Designing a nanobody against a YdhG-like protein

The target is a small YdhG-like domain-containing protein. The site considered here is a patch of strands and neighbouring loops, where methionines and aromatic side chains lie among charged and polar ones.

The target sequence, which may be one domain of the full protein: MNKKVLEYINKQKPSQKEIIERLRDIILRTYPDIEEELKMGVPWYEGKYYIVGLKDHVNLGFSIEGLSEEEKKLFEGTGKTMKHIKIFSPEEINEEKIVKLLKVVRKV

The starting binder, a 116-residue nanobody: EVQLVESGGGLVQPGRSLTLSCAASGFAVGDATVGWYRQAPGKQRELVAAIIEELTVYADSVKGRFTISRDNAKNSIYLQMNSLRPEDTALYYCAANRMGETSKYWGQGTQVTVSS

In silico complex, binder last:
Amino acid sequence: MNKKVLEYINKQKPSQKEIIERLRDIILRTYPDIEEELKMGVPWYEGKYYIVGLKDHVNLGFSIEGLSEEEKKLFEGTGKTMKHIKIFSPEEINEEKIVKLLKVVRKV
Amino acid sequence: EVQLVESGGGLVQPGRSLTLSCAASGFAVGDATVGWYRQAPGKQRELVAAIIEELTVYADSVKGRFTISRDNAKNSIYLQMNSLRPEDTALYYCAANRMGETSKYWGQGTQVTVSS
């Protein structure tokens, strides 16, 4: 249990808080031994994933190092080493899709 | 070798502005998550501002007063600090995480003192 990550989550607006909690739960269930830390002001998971609450959505961030150009198309953003997906509501969370994206990244 | 070198600290009066600079070498700042932390005597080091991808993150205590920016051509990170207050007095550190790494790289720090 990471106290600083929980503090971060508890400061979020209700809808973003719910989204972040569910994304965090998915990550931790998919990888029970993954290291979680608060880094650069947001939750990070072994430098592979991050979660950041924004005004009207949440970004789930992914390392794209080592991914093919086709694999990079699964993600949004203009970053060279990190990209993301945007989640605007809890109803948009598709656990199966999230788990597939997590696994695309971690295989490298 | 990765190095981060801060500059621009000093003694300033309350209400004034100061710009901190961080020159990076050994990696491209555009490829990393970068940020500024600060540590006042007797307190824990705390985040001030960070850039993650294209997003900026700020501590609540500095939001609206401080602006972080990055210049990829100069391989540098900046912190514009406006409306400085005595409670902003701290040793300010530049920090970076390269993608896929859990370790944070730190500069040596630059002192900012806000006092009349």

All structures and effects described here come from computation, and none from experiment. Each mutant is built on and compared with the reference, meaning the best design so far. Mutations are always in the binder, and numbering runs sequentially along each chain, without an antibody scheme.

What does I52L do in CDR2, where isoleucine rests against target M40, V42, W44 and Y50? Predicted binding is far weaker, and the mutant has no reliable placement on the target. Leucine is the same size but branches differently, so shape probably matters here.

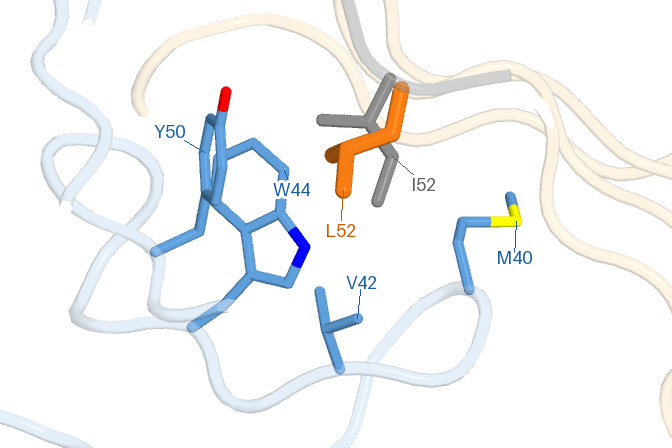
I52L beside target M40, V42, W44 and Y50, with the old side chain gray, the new one orange and target residues blue. The close-ups each come from a single predicted structure, whose polar contacts are dashed; the text follows the consensus of the predictions, so the two can differ.

How does E101Y fare in CDR3, where the glutamate's backbone hydrogen-bonds to target K39? It is predicted to be tolerated, with no clear gain, and is not kept. The tyrosine only grazes target K39 and G47, while binder L55 and M99 pick up target V52 and W44 respectively, perhaps offsetting the lost bond.

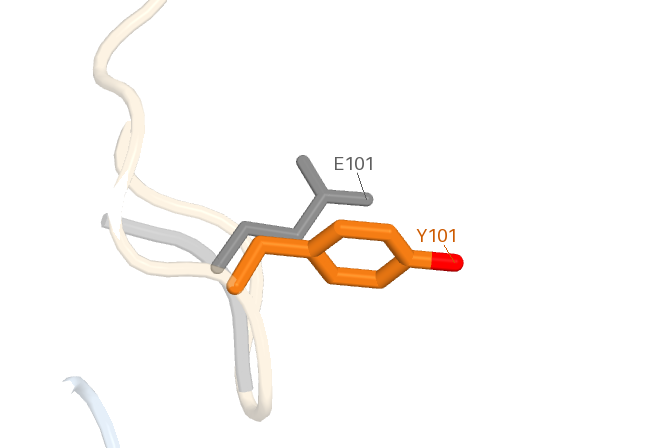
E101Y, with no target residue near enough to draw.

Binder V57, in CDR2, lightly brushes target M40, G41 and V42, so what follows from V57I? Predicted binding is stronger, and this mutant becomes the reference. The isoleucine makes only glancing contact with target M40, V42 and V52. Its extra carbon may suit these hydrophobic neighbours, though the contacts hardly explain the gain.

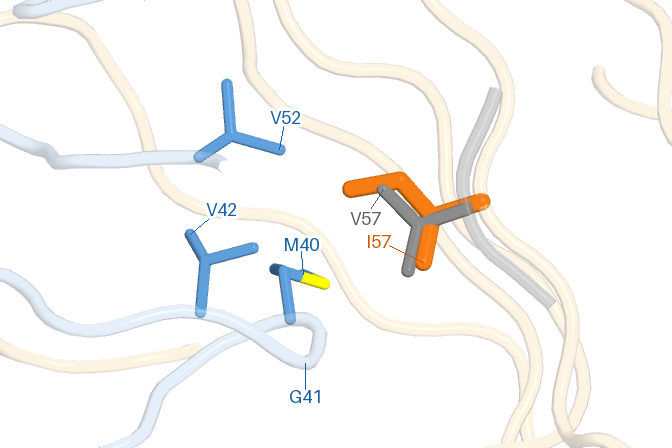
V57I with target M40, G41, V42 and V52.

What about T102Q, at a CDR3 threonine that leans on target E46? Predicted binding is essentially unchanged, and the reference stands. Glutamine hydrogen-bonds to target E35 instead, apparently an even trade.

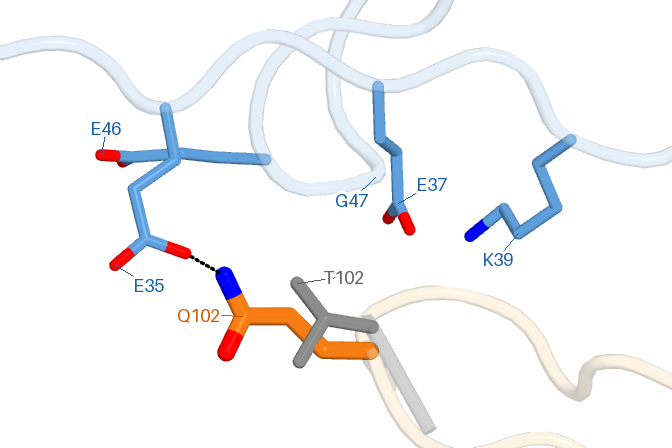
T102Q among target E35, E37, K39 and E46.

E53 in CDR2 hydrogen-bonds to target Y50 and H84 and lies against target M82, K83 and H84. What happens when E53G removes its side chain? The mutation is predicted to be damaging. Glycine keeps only a faint contact with target M82, and the lost bonds and packing are the likely cost.

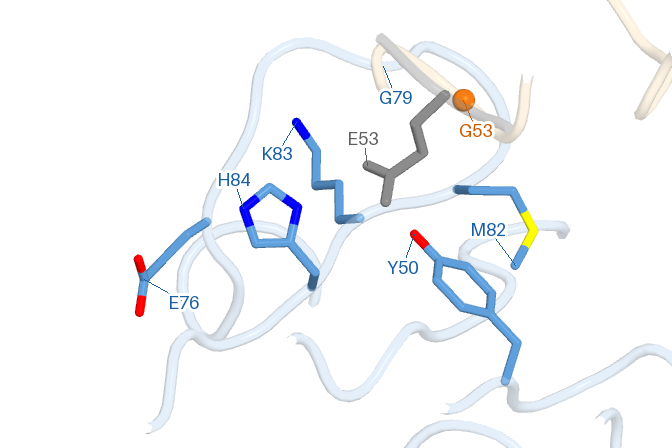
E53G with target Y50, M82, K83 and H84.

Next door, binder E54 hydrogen-bonds to both the backbone and side chain of target T78, so how does E54F compare? Predicted binding is much weaker. The ring sits against target T78 but cannot form those bonds, and a bulky nonpolar group may be a poor match for this polar loop.

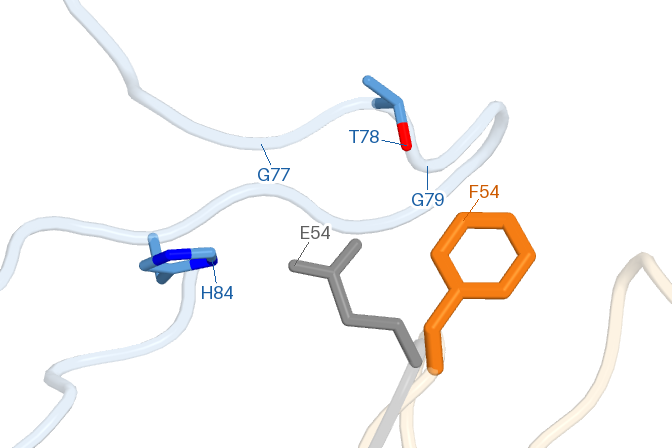
E54F near target G77, T78, G79 and H84.

What if T102E puts a negative charge where threonine meets target E46? This is predicted to be tolerated but no improvement, so threonine stays. The glutamate still touches target E46, close to the like charges of that residue and target E35. New contacts may balance any repulsion: binder E53 bonds to the backbone of target K83, and binder M99 meets target S63 and M82.

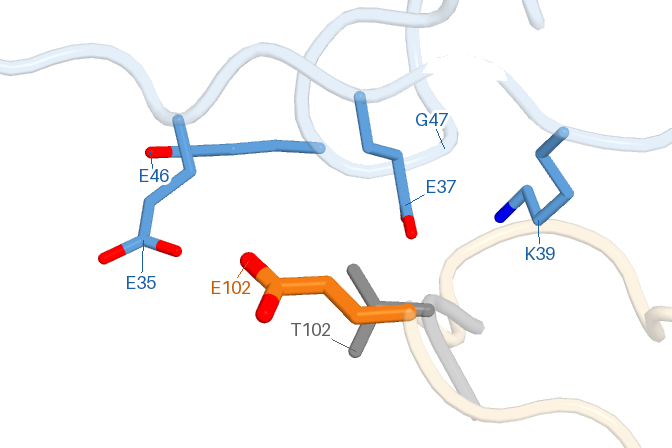
T102E among target E35, E37, K39 and E46.

G35 in CDR1 only just reaches target M40, so what does the added methyl of G35A do? It leaves predicted binding weaker, even though alanine now packs against target M40 and binder E53 gains packing with target Y50. The methionine may need the room that glycine leaves.

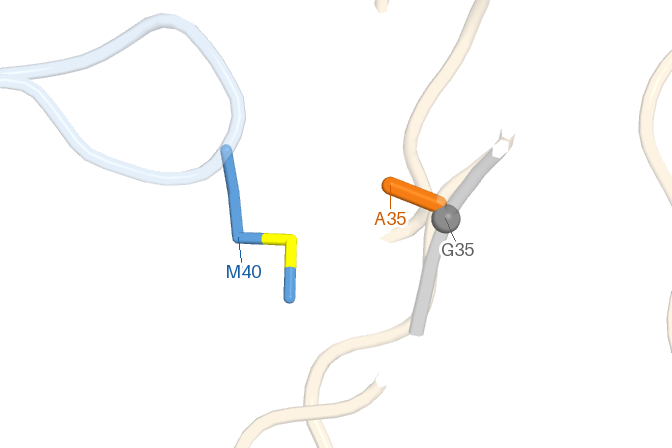
G35A beside target M40.

How does E53W fare, with tryptophan replacing the glutamate that bonds to target Y50 and H84? It is predicted to be severely damaging, and no dependable binding arrangement emerges. The large ring probably neither fits the space nor reproduces glutamate's hydrogen bonds.

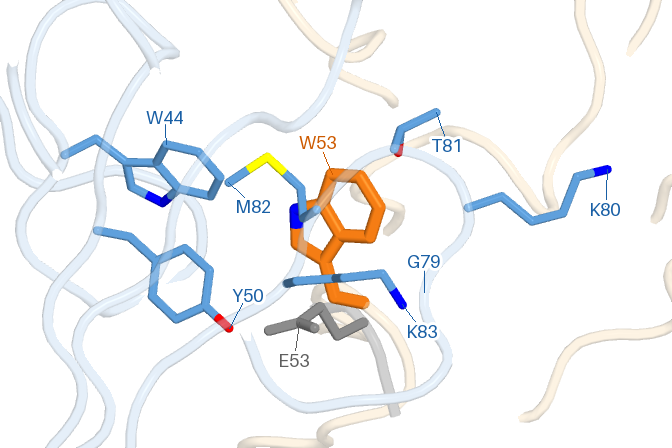
E53W laid onto the reference's pose, with target W44, Y50, M82 and K83.

In the reference, D31 of CDR1 forms a salt bridge with target K80, touches target T81 and bonds to that threonine through its own backbone. What does D31H change? Predicted binding stays about level, and the mutation is not kept. Histidine lies against both target residues without those bonds, while binder Y37 gains packing with target M40 and binder K104 with target K39. Packing may be standing in for the polar contacts.

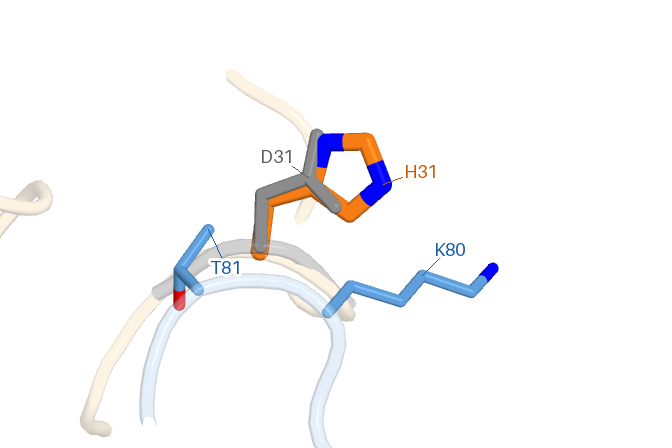
D31H with target K80 and T81.

What comes of T102I, which makes the threonine beside target E46 hydrophobic? The predicted effect is neutral, leaving the reference in place. Isoleucine merely skims target E35, E37, K39 and E46, while binder M99 meets target M82 and binder K104 meets target K39. With amide, acidic and hydrophobic replacements all faring alike, this side chain seems to matter little.

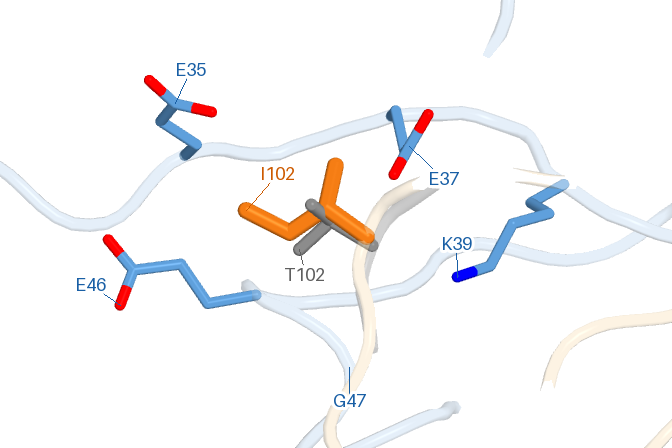
T102I among target E35, E37, K39 and E46.

T33 in CDR1 sits against target M40, so what is the effect of T33Y? It is predicted to be damaging. Tyrosine contacts target W44 and M82 instead, and binder M99 also gains target M82. These additions apparently do not repay the loss of a compact neighbour for target M40.

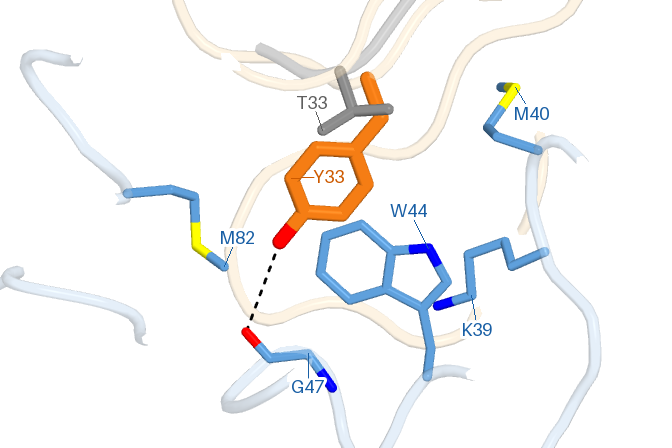
T33Y with target M40, W44 and M82.

And E53L, which puts a similarly sized nonpolar side chain in place of the glutamate bonded to target Y50 and H84? Predicted binding is far weaker, and the complex cannot be modelled with confidence. Together with the glycine and tryptophan mutants, this suggests that the position depends on hydrogen bonding as well as size.

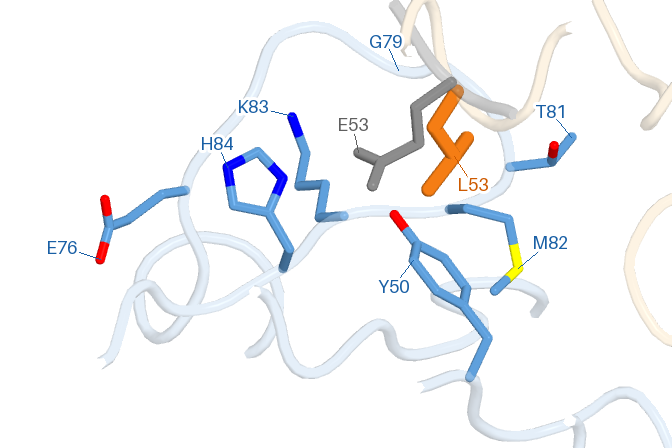
E53L laid onto the reference's pose, with target Y50, M82, K83 and H84.

What does N97L do in CDR3, where asparagine rests on target K39? It is predicted to be advantageous and joins V57I in the reference. Leucine keeps target K39 and adds target W44, probably because a hydrophobic side chain suits both the lysine's carbon stem and the aromatic ring. Elsewhere, the backbone of binder T102 gains a hydrogen bond to target K39, while binder E54 loses one to target T78.

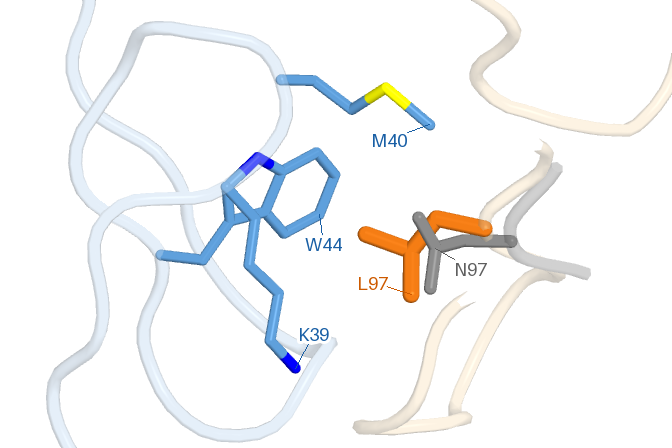
N97L with target K39, M40 and W44.

Binder I52 now lies against target V42 and Y50, so how does the aromatic swap I52F turn out? It is predicted to be highly damaging, with no trustworthy pose. As with leucine, the likely problem is a shape that does not match the space isoleucine fills.

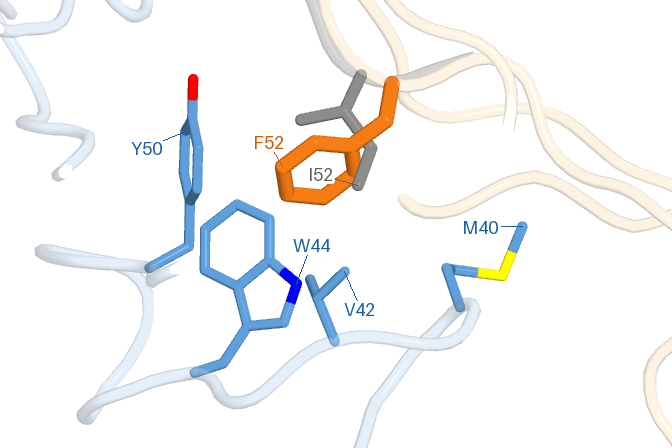
I52F beside target M40, V42, W44 and Y50.

What if D31R reverses the charge of the aspartate, which touches target T81 and bonds to it through the binder backbone? Predicted binding hardly moves, and aspartate stays. Arginine keeps the packing without the bond, and binder E54 regains its bond to target T78. A negative charge at position 31 appears dispensable.

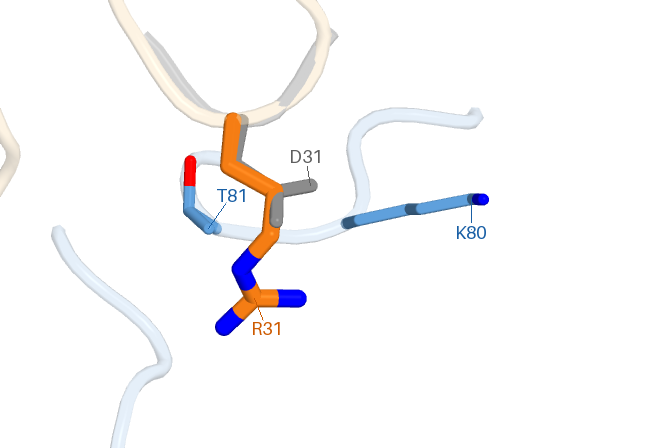
D31R with target K80 and T81.

How does G35N compare with the glycine that grazes target M40? Predicted binding is much weaker, and the binder's placement becomes uncertain. Asparagine is larger than alanine and costs more, consistent with crowding of the methionine, though its polarity may also contribute.

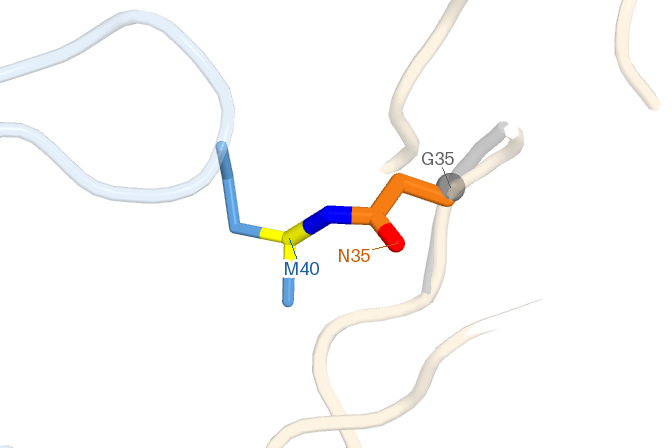
G35N beside target M40.

K104 in CDR3 lies against target M40, so what follows from K104L? The mutation is predicted to be advantageous and is carried into the reference. Leucine touches the same methionine, so the contacts alone do not explain the gain. An uncharged, hydrophobic neighbour may simply suit it better.

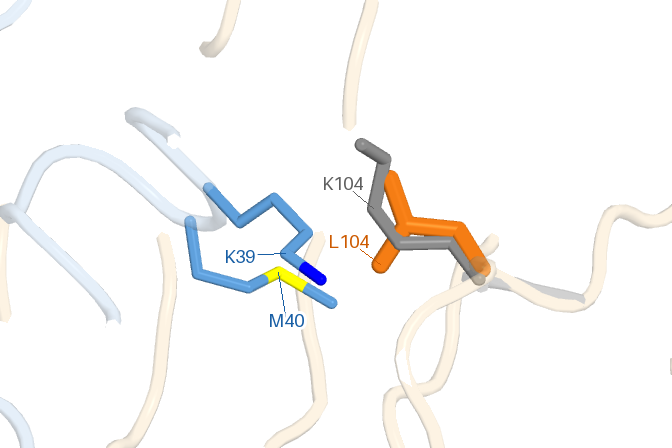
K104L with target K39 and M40.

The best design overall combines V57I, N97L and K104L. Its interface is modelled with confidence, and its predicted binding is far stronger than that of the start.

Its sequence: EVQLVESGGGLVQPGRSLTLSCAASGFAVGDATVGWYRQAPGKQRELVAAIIEELTIYADSVKGRFTISRDNAKNSIYLQMNSLRPEDTALYYCAALRMGETSLYWGQGTQVTVSS

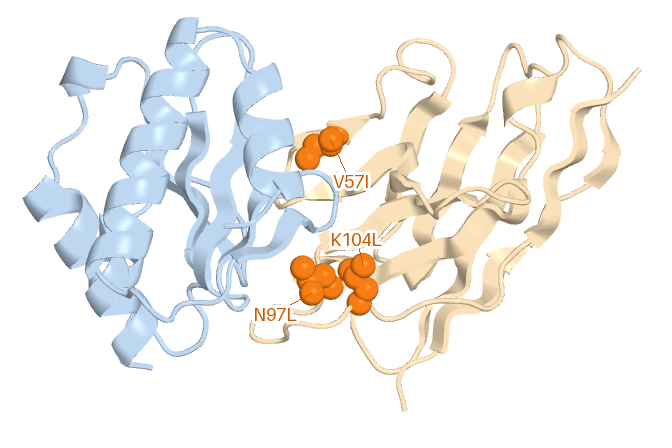
The whole final complex, with the target pale blue, the binder pale orange and side chains that differ from the start as orange spheres.

The predictions favor a binder that fits closely around the target's hydrophobic patch. Binder T33, L47, A50 and L104 surround target M40, and binder Y37 hydrogen-bonds to its backbone. Binder T33, L97 and M99 cover target W44, while binder I52 meets target V42 and Y50. Medium-sized aliphatic side chains are preferred at binder positions 57, 97 and 104.

They also favor glutamate at binder position 53, bonded to target Y50 and H84, and glutamate over phenylalanine at 54, although that residue's bond to target T78 comes and goes. Binder positions 31, 101 and 102 accept the replacements tried without benefit. The changes to avoid are adding a side chain at 35, reshaping the isoleucine at 52, removing the hydrogen-bonding group at 53, and placing aromatic rings at 33, 52, 53 or 54.